# Designing a minibinder against a bacterial S1 motif domain-containing protein

Target sequence: MSSEEMNKRSIEEEPENVEFSEGDEVQIKVDQFTDLGIKAIINNKYYGLVYNNDIYKDLEIGDETTAYIKKIRDDNRIDLSLRKIGYGRIEDAKEKILKTLKNEGGFLALNDNSSPEEIKEKLEMSKGSFKKAIGGLYKERIIDITDKGIKIK

Starting minibinder sequence: NLTPEEEKKIKKLVSGDYGPPSEELLKILESEAGKKLIEKYLEEKRKRIAEEHPPDSEAYKNRMNGVKHLRRAVERALKKYREERAKKGNQ

The predicted pose of the binder on its target:
């Protein structure tokens, strides 16, 4: 391996990824726009990427904002999210619940007191995700939550 | 009409990684010729994305959103540029 090739590799490689865990809150500075998304500097030390599909607000180069570690890839590249991890997962859970409600005639015999096993069997999701999703749907006035189950308003 | 050098600046902005547009580039993009040319290059980029990626793929969605973000970034830069120029004119 040439001296130039080793230097390039050392400069561009992320060090070990043990410093970060998925979901960690980090500070980023927007470095560059690319075809795939925003390239950002994490904690003034590492590079990460916010994909175009995950950009929800206007950002300028040089802007500093909070982001979250979405994924640390096997080659130590870091994917970032501008929202707390779990946000997109909750929206998926809401969609699944609503689709299931529609297919079941507007009612499911599940509520926030249902067992994790019942929820997993019927909806293939955790009880935590279920509770967060129905809470959101209730706040949005899309469903009612009763002692017999949930139903579309 | 735009010079070949001016056309290259717009093409570079659309073709890949980009930073904030310079004041010179923003003046070009305000012109009728600049507006027409950037729209042409953005449309060409959309066509290439459609040729290279299935329309239901994540790559297609992500790259199309990239075109939207680029357009929005240019619009924001032009608005900011006009506002700064208006402040100087009112001194």
């Amino acid at each position: 391996m040439s001296s130039e090739e080793m230097n390039k590799r050392s400069i561009e490689e992320e060090p070990e990824n043990v410093e970060f865990s998925e979901g960690d809150e980090v500070q980023i500075k927007v470095d560059q726009f690319t075809d795939l998304g925003i390239k950002a500097i994490i904690n003034n030390k590492y590079y990460g990427l916010v994909y175009n599909n995950d950009i929800y607000k206007d950002l300028e180069i040089g802007d500093e904002t909070t982001a979250y570690i979405k994924k640390i890839r096997d080659d130590n590249r870091i994917d970032l999210s501008l929202r707390k991890i779990g946000y997109g997962r909750i929206e998926d859970a809401k969609e699944k619940i609503l689709k299931t409600l529609k297919n079941e005639g507007g009612f499911l015999a599940l509520n926030d007191n249902s067992s994790p096993e019942e929820i997993k069997e019927k909806l293939e999701m955790s009880k935590g995700s279920f509770k967060k999703a129905i809470g959101g749907l209730y706040k949005e006035r899309i469903i009612d939550i009763t002692d017999k189950g949930i139903k579309i308003k | 009409n735009l010079t070949p050098e001016e056309e290259k600046k717009i093409k570079k902005l659309v073709s890949g990684d980009y930073g904030p547009p310079s004041e010179e580039l923003l003046k070009i993009l305000e012109s009728e010729a600049g507006k027409k040319l950037i729209e042409k290059y953005l449309e060409e980029k959309r066509k290439r994305i459609a040729e290279e990626h299935p329309p239901d793929s994540e790559a297609y969605k992500n790259r199309m959103n990239g075109v939207k973000h680029l357009r929005r970034a240019v619009e924001r830069a032009l608005k900011k540029y006009r506002e700064e120029r208006a402040k100087k004119g009112n001194q």

Every structure and binding outcome described here was predicted by computation, and none was measured in an experiment.

## The binder loop and helix 4

The first variant was D17T/P20R/A73R. In the starting binder, loop residues D17 and P20 rested against target T34 and I61, respectively, while A73 in helix 4 had no consistent partner. If these swaps were made, binding would probably be improved, and the variant became the parent sequence.

The new R73 lay against target F33 and formed a salt bridge with target E60. T17 only grazed target Q32 and F33, R20 grazed target I61, and hydrogen bonds from binder Y18 to target F33 and from binder E58 to target N53 disappeared. Arginine plausibly suited position 73 by offering both a hydrocarbon stem and a charged tip, although the gain could not be assigned to one swap.

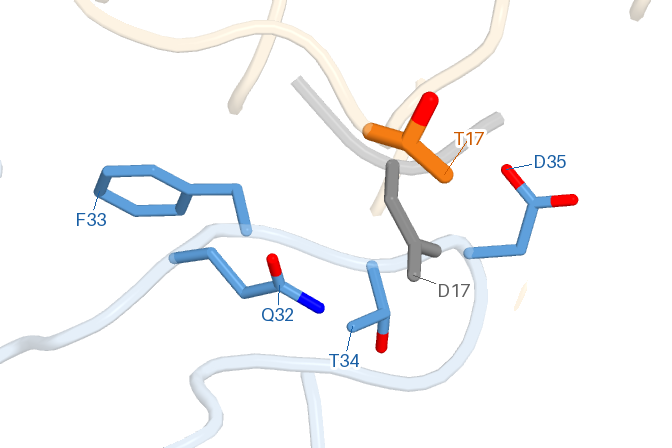
D17T near target Q32, F33, T34 and D35, with the old side chain in gray, the new one in orange and target residues in blue. Dashes in these pictures mark polar contacts in a single prediction; some don't hold up in repeat predictions, and the text doesn't count them.

Next came G16R/R73Y/R76Q. Binder G16 lightly touched target F33, T34 and D35, and R73 met target F33 and E60. Binder R76, also in helix 4, formed salt bridges with target D58 and E60 and a hydrogen bond to the backbone of target L59. The model suggested that these swaps might render the binder less potent than the parent sequence, which was retained.

Y73 kept the F33 contact, but R16 only brushed F33 and Q76 only brushed D58. Binder R72 now leaned on D58 and binder K80 paired with E60. These gains may have been too little to replace two arginines facing an acidic loop.

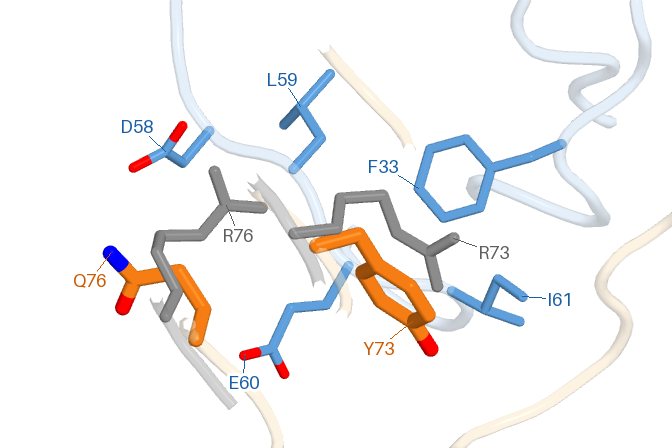
R73Y and R76Q with target F33, D58, L59, E60 and I61.

S15N altered a residue in binder helix 1 that made only glancing contact with target D35. Once it was introduced, the binder was predicted to be neither tighter nor weaker, and the swap was not kept. N15 had no persistent contact, while binder T17 settled against target Q32. Position 15 seemed peripheral enough to accept either small polar residue.

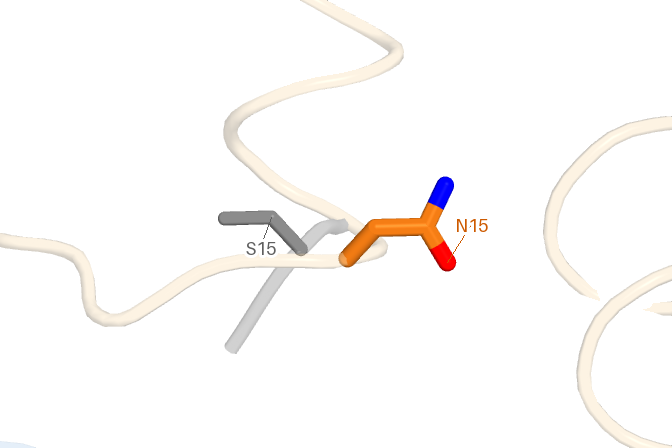
S15N, with no target residue near enough to be drawn.

## Helix 4 opposite target N52 and N53

E58P/N62F/N65F changed three residues of binder helix 4. E58 skimmed target N53, and N65 hydrogen-bonded to it and lay against target N52. N62 nestled against target Y51, N52 and N53, bonding to the backbones of target L36, N52 and N53 and also to N52 through its own backbone. The prediction for this variant was that it bound far worse, so the parent sequence stood.

The model could not place it reliably on the target. Phenylalanine cannot supply the hydrogen bonds of an asparagine amide, and proline can disturb a helix. Either effect could have contributed.

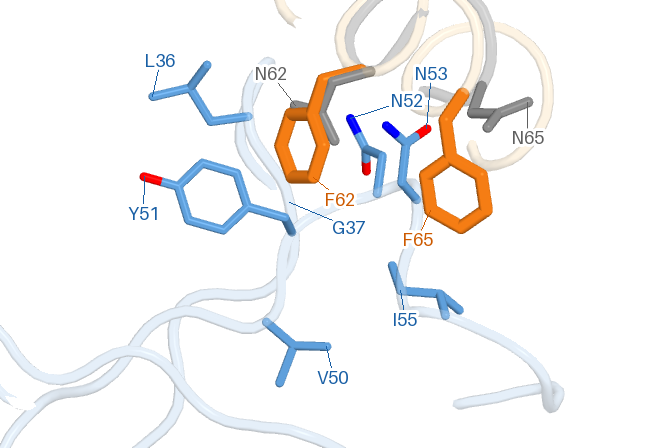
N62F and N65F, overlaid on the parent sequence's pose, with target L36, G37, V50, Y51, N52, N53 and I55.

R63F replaced a helix 4 arginine that formed a salt bridge with target D35. Per the model, it probably boosted affinity, and it was carried into the parent sequence.

F63 itself made no lasting contact with the target. Elsewhere, binder T17 packed against target Q32, binder Y18 regained its backbone hydrogen bond with target F33, and binder E58 bonded to target N53 again, while binder R73 lost its salt bridge with target E60. The benefit may have come indirectly, through the way the binder sat, but the contacts at position 63 did not explain it.

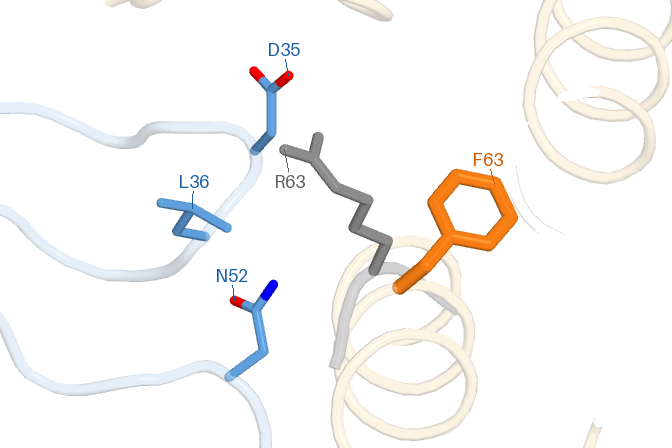
R63F with target D35, L36 and N52.

In K9Q/E43A/H69L, binder K9 (helix 1) and E43 (helix 3) had no regular target partners. H69, in helix 4, lay against target N52 and I55 and hydrogen-bonded to the N52 backbone. With these swaps made, predicted binding was improved, and all three entered the parent sequence.

Q9 and A43 still made no steady contact. L69 gave up the hydrogen bond but kept the packing, and binder F63 now rested on target D35 and L36. A backbone hydrogen bond between binder N62 and target N53 was lost. Leucine may have been a better match for the nonpolar I55, though effects from the other two swaps could not be excluded.

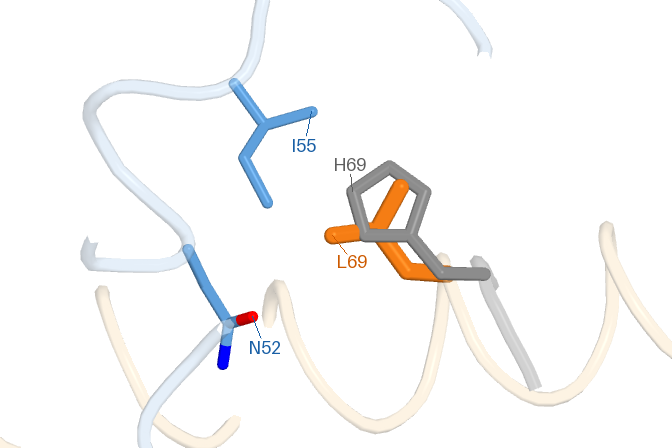
H69L with target N52 and I55.

## The binder loop opposite target Q32 to D35

G16E put an acidic side chain on the loop glycine that grazed target F33, T34 and D35. The calculation indicated that it might leave the binder less potent, and it was set aside. E16 found no stable partner, binder T17 left target Q32, and binder Y18 lost its backbone bond with F33. Repulsion from D35 was one possible cause, and a change in loop shape was another.

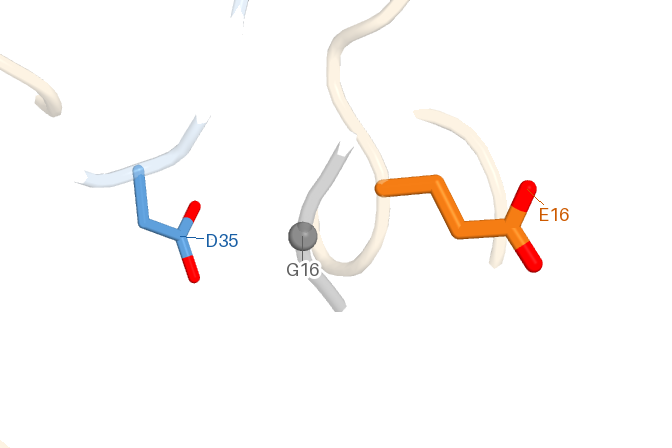
G16E beside target D35.

G16L tested a nonpolar side chain at the same lightly touching glycine. Once it was introduced, the binder became weaker in the prediction, so G16 stayed. L16 did pack on target D35 and formed a backbone hydrogen bond with it, which showed that added contacts need not help. Since every variant replacing G16 fared worse, whatever the charge, the loop probably depended on glycine's small size or backbone freedom.

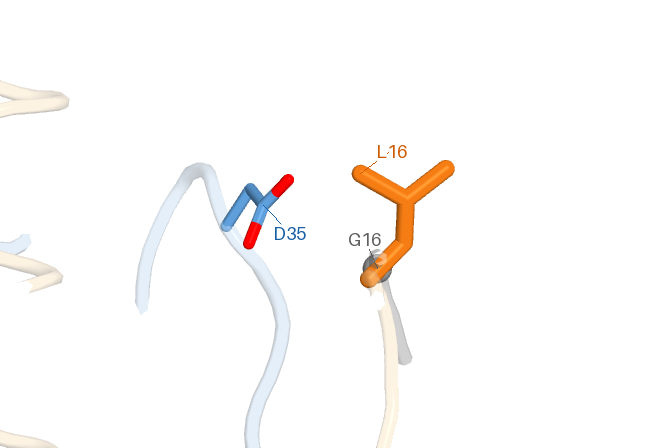
G16L beside target D35.

Y18D replaced the binder tyrosine that packed on target F33 and shared a backbone hydrogen bond with it. This variant was computed to bind worse and was not adopted. D18 held neither interaction. Binder T17 also lost target Q32, and binder R20 lost a hydrogen bond it had by then formed to the backbone of target I61, although binder R76 gained one to target L59. The aromatic ring probably helped seat the whole loop, a job for which a short, charged aspartate was poorly suited.

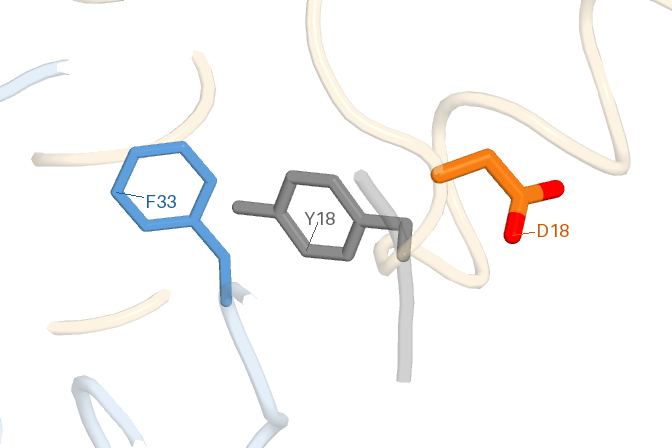
Y18D beside target F33.

## Helix 4 from target D35 to the acidic loop

G19A/F63M/R72L involved both the binder loop and helix 4. G19 brushed target I61, F63 covered target D35 and L36, and R72 formed a salt bridge with target D58. According to the model, the combination probably lowered affinity, and the parent sequence was unchanged.

M63 kept only the D35 contact, neither A19 nor L72 engaged the target steadily, and binder R20 lost its bond to I61. Reduced nonpolar packing and the missing charge pair were both reasonable explanations.

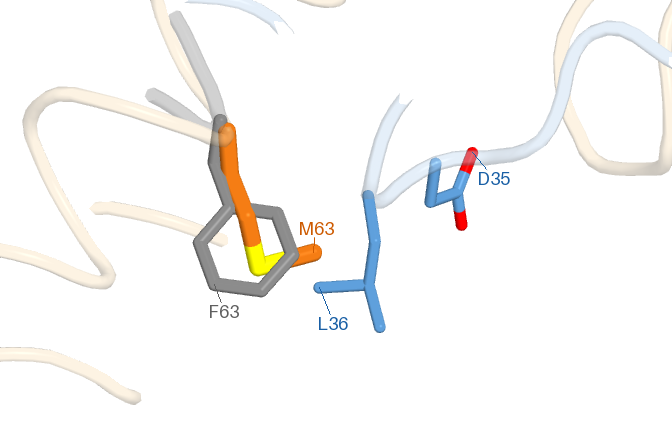
F63M with target D35 and L36.

In N65D/L69T/R72W, binder N65 had been hydrogen-bonded to target N53, L69 packed on target N52 and I55, and R72 paired with target D58. If these swaps were made, binding would probably be severely compromised, and none was kept.

D65 lay against N52 and N53 without the hydrogen bond, T69 scarcely reached N52 and I55, and W72 rested on target K57 and D58 with no charge to offer. Binder R73 recovered its salt bridge with target E60, but binder T17, Y18 and R20 each lost an interaction. Weakening several points along the helix may have unsettled the loop as well.

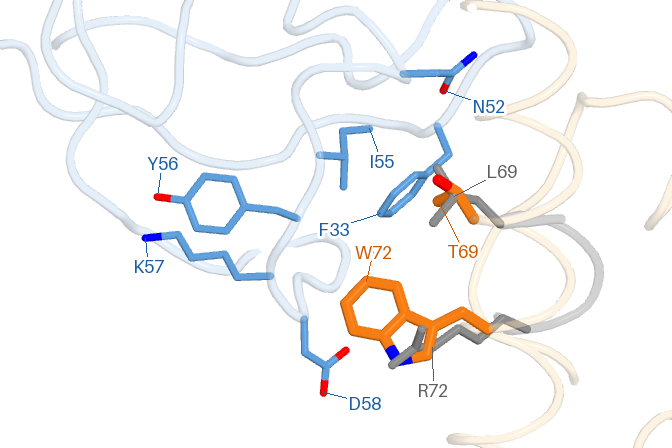
R72W and L69T with target F33, N52, I55, Y56, K57 and D58.

R73Y was then examined alone. In the parent sequence, binder R73 packed on target F33 without a steady salt bridge. The model indicated that the swap might make the binder less potent, so arginine remained. Y73 still packed on F33, and binder R76 gained a bond to the backbone of target L59. The contacts did not account for the decline, but a positive charge near target E60 may have helped even without direct pairing.

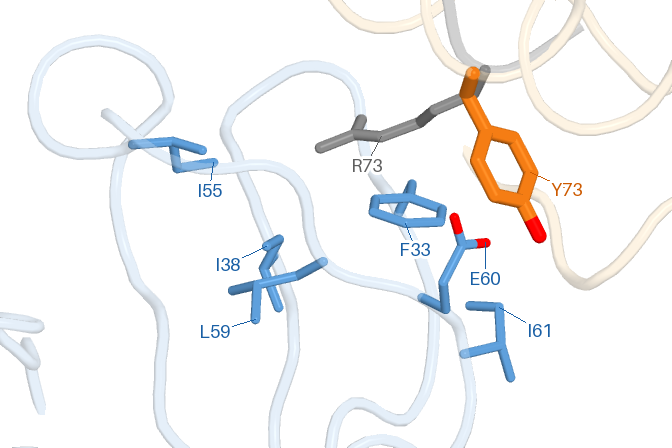
R73Y with target F33, I38, I55, L59, E60 and I61.

K45H/G66T/R72Y changed binder K45, which reached from helix 3 to form a salt bridge with target D35. It also changed G66, which sat in helix 4 just touching target N52, and R72, the partner of target D58. Once these swaps were introduced, the binder was predicted to be much weaker, and the variant was dropped.

No dependable bound structure emerged. Two charge pairs had been removed, and the branched threonine may have crowded N52, but these effects could not be separated.

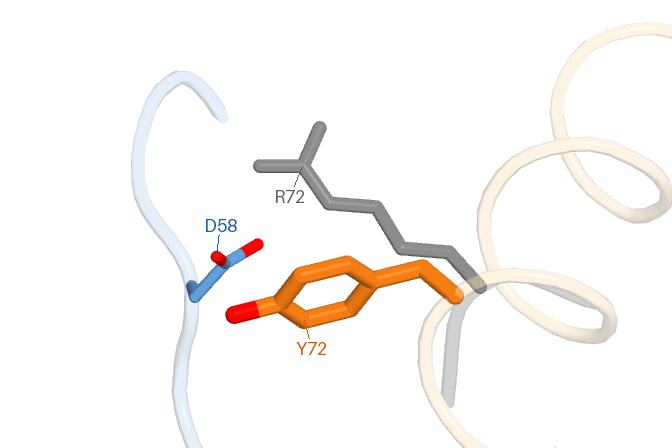
R72Y, overlaid on the parent sequence's pose, with target D58.

N62E/L69F/K80R spanned much of helix 4. Binder N62 made its network of contacts with target L36, Y51, N52 and N53, L69 lay on target N52 and I55, and K80 formed a salt bridge with target E60. The computed verdict was far worse binding, and the parent sequence was again retained.

The variant's position on the target was too uncertain for contacts to be read. Glutamate is longer than asparagine and its charged side chain cannot donate hydrogen bonds to backbone carbonyls, making N62E a likely contributor. The bulkier F69 may also have fitted poorly, whereas R80 at least preserved the charge.

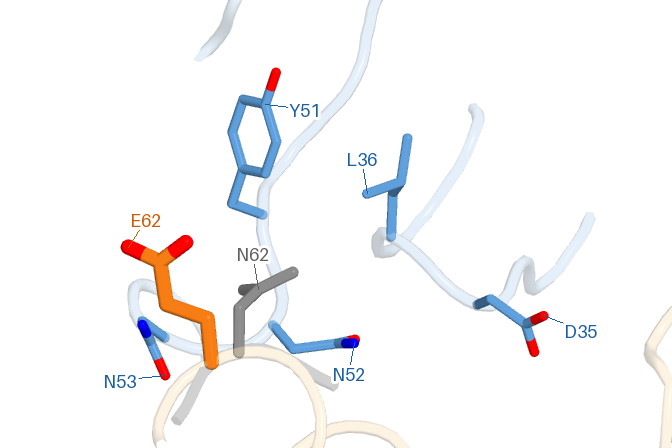
N62E, overlaid on the parent sequence's pose, with target D35, L36, Y51, N52 and N53.

R73E reversed the charge of the binder residue lying against target F33. Per the model, it probably lowered affinity sharply, and it was rejected. E73 still touched F33, but binder R76 no longer packed on target D58. A carboxylate close to target D58 and E60 was likely to be repelled, which would explain why this swap cost more than neutral tyrosine had.

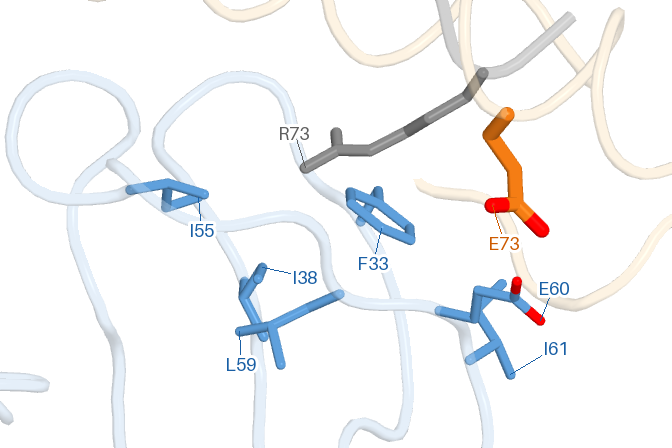
R73E with target F33, I38, I55, L59, E60 and I61.

R73F offered target F33 a purely nonpolar ring in place of the same arginine. If it were made, binding would probably be compromised, so R73 was kept. F73 packed on F33, and binder R76 gained the bond to the backbone of target L59, as with tyrosine. Every replacement for R73 preserved the F33 contact, so the order of preference appeared to follow charge: positive, then neutral, then negative.

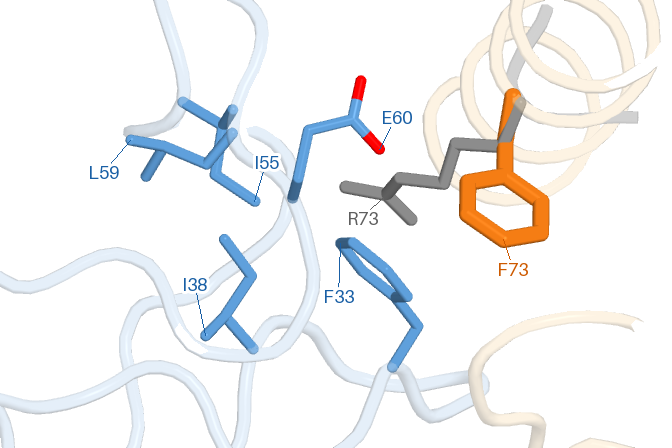
R73F with target F33, I38, I55, L59 and E60.

## What the target wants from a binder

The best design carried K9Q/D17T/P20R/E43A/R63F/H69L/A73R. It was predicted to bind far better than the starting binder, and its interface was modelled with confidence.

Final sequence: NLTPEEEKQIKKLVSGTYGRPSEELLKILESEAGKKLIEKYLAEKRKRIAEEHPPDSEAYKNFMNGVKLLRRRVERALKKYREERAKKGNQ

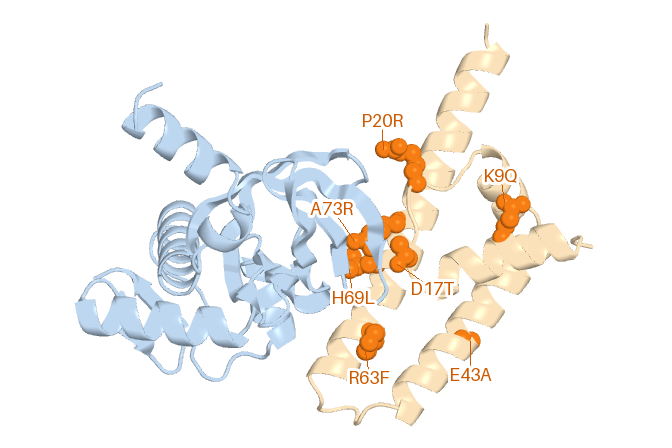
The final complex, with the target in pale blue, the binder in pale orange and side chains that differ from the start as orange spheres.

The predictions favored positive side chains opposite the target's acidic residues. Binder R72, R76 and K80 paired with target D58 and E60, and binder K45 paired with target D35. Single swaps most clearly supported arginine at binder position 73, beside target F33. Charge pairing was not always preferred, however, since phenylalanine outperformed arginine at binder position 63 and ultimately rested on target D35 and L36.

Around target N52 and N53, the favored design kept hydrogen-bonding asparagines at binder positions 62 and 65, with leucine at 69 against target I55, although these positions were only changed in combination. In the binder loop, the predictions favored glycine at 16 and the Y18 ring against target F33, flanked by T17 on target Q32 and R20 at the backbone of target I61.

The changes to avoid, by the same predictions, were large side chains at binder position 16, acidic residues at 18 or 73, aromatic replacements for R73, and combinations that removed N62 or the arginines facing the target's acidic loop.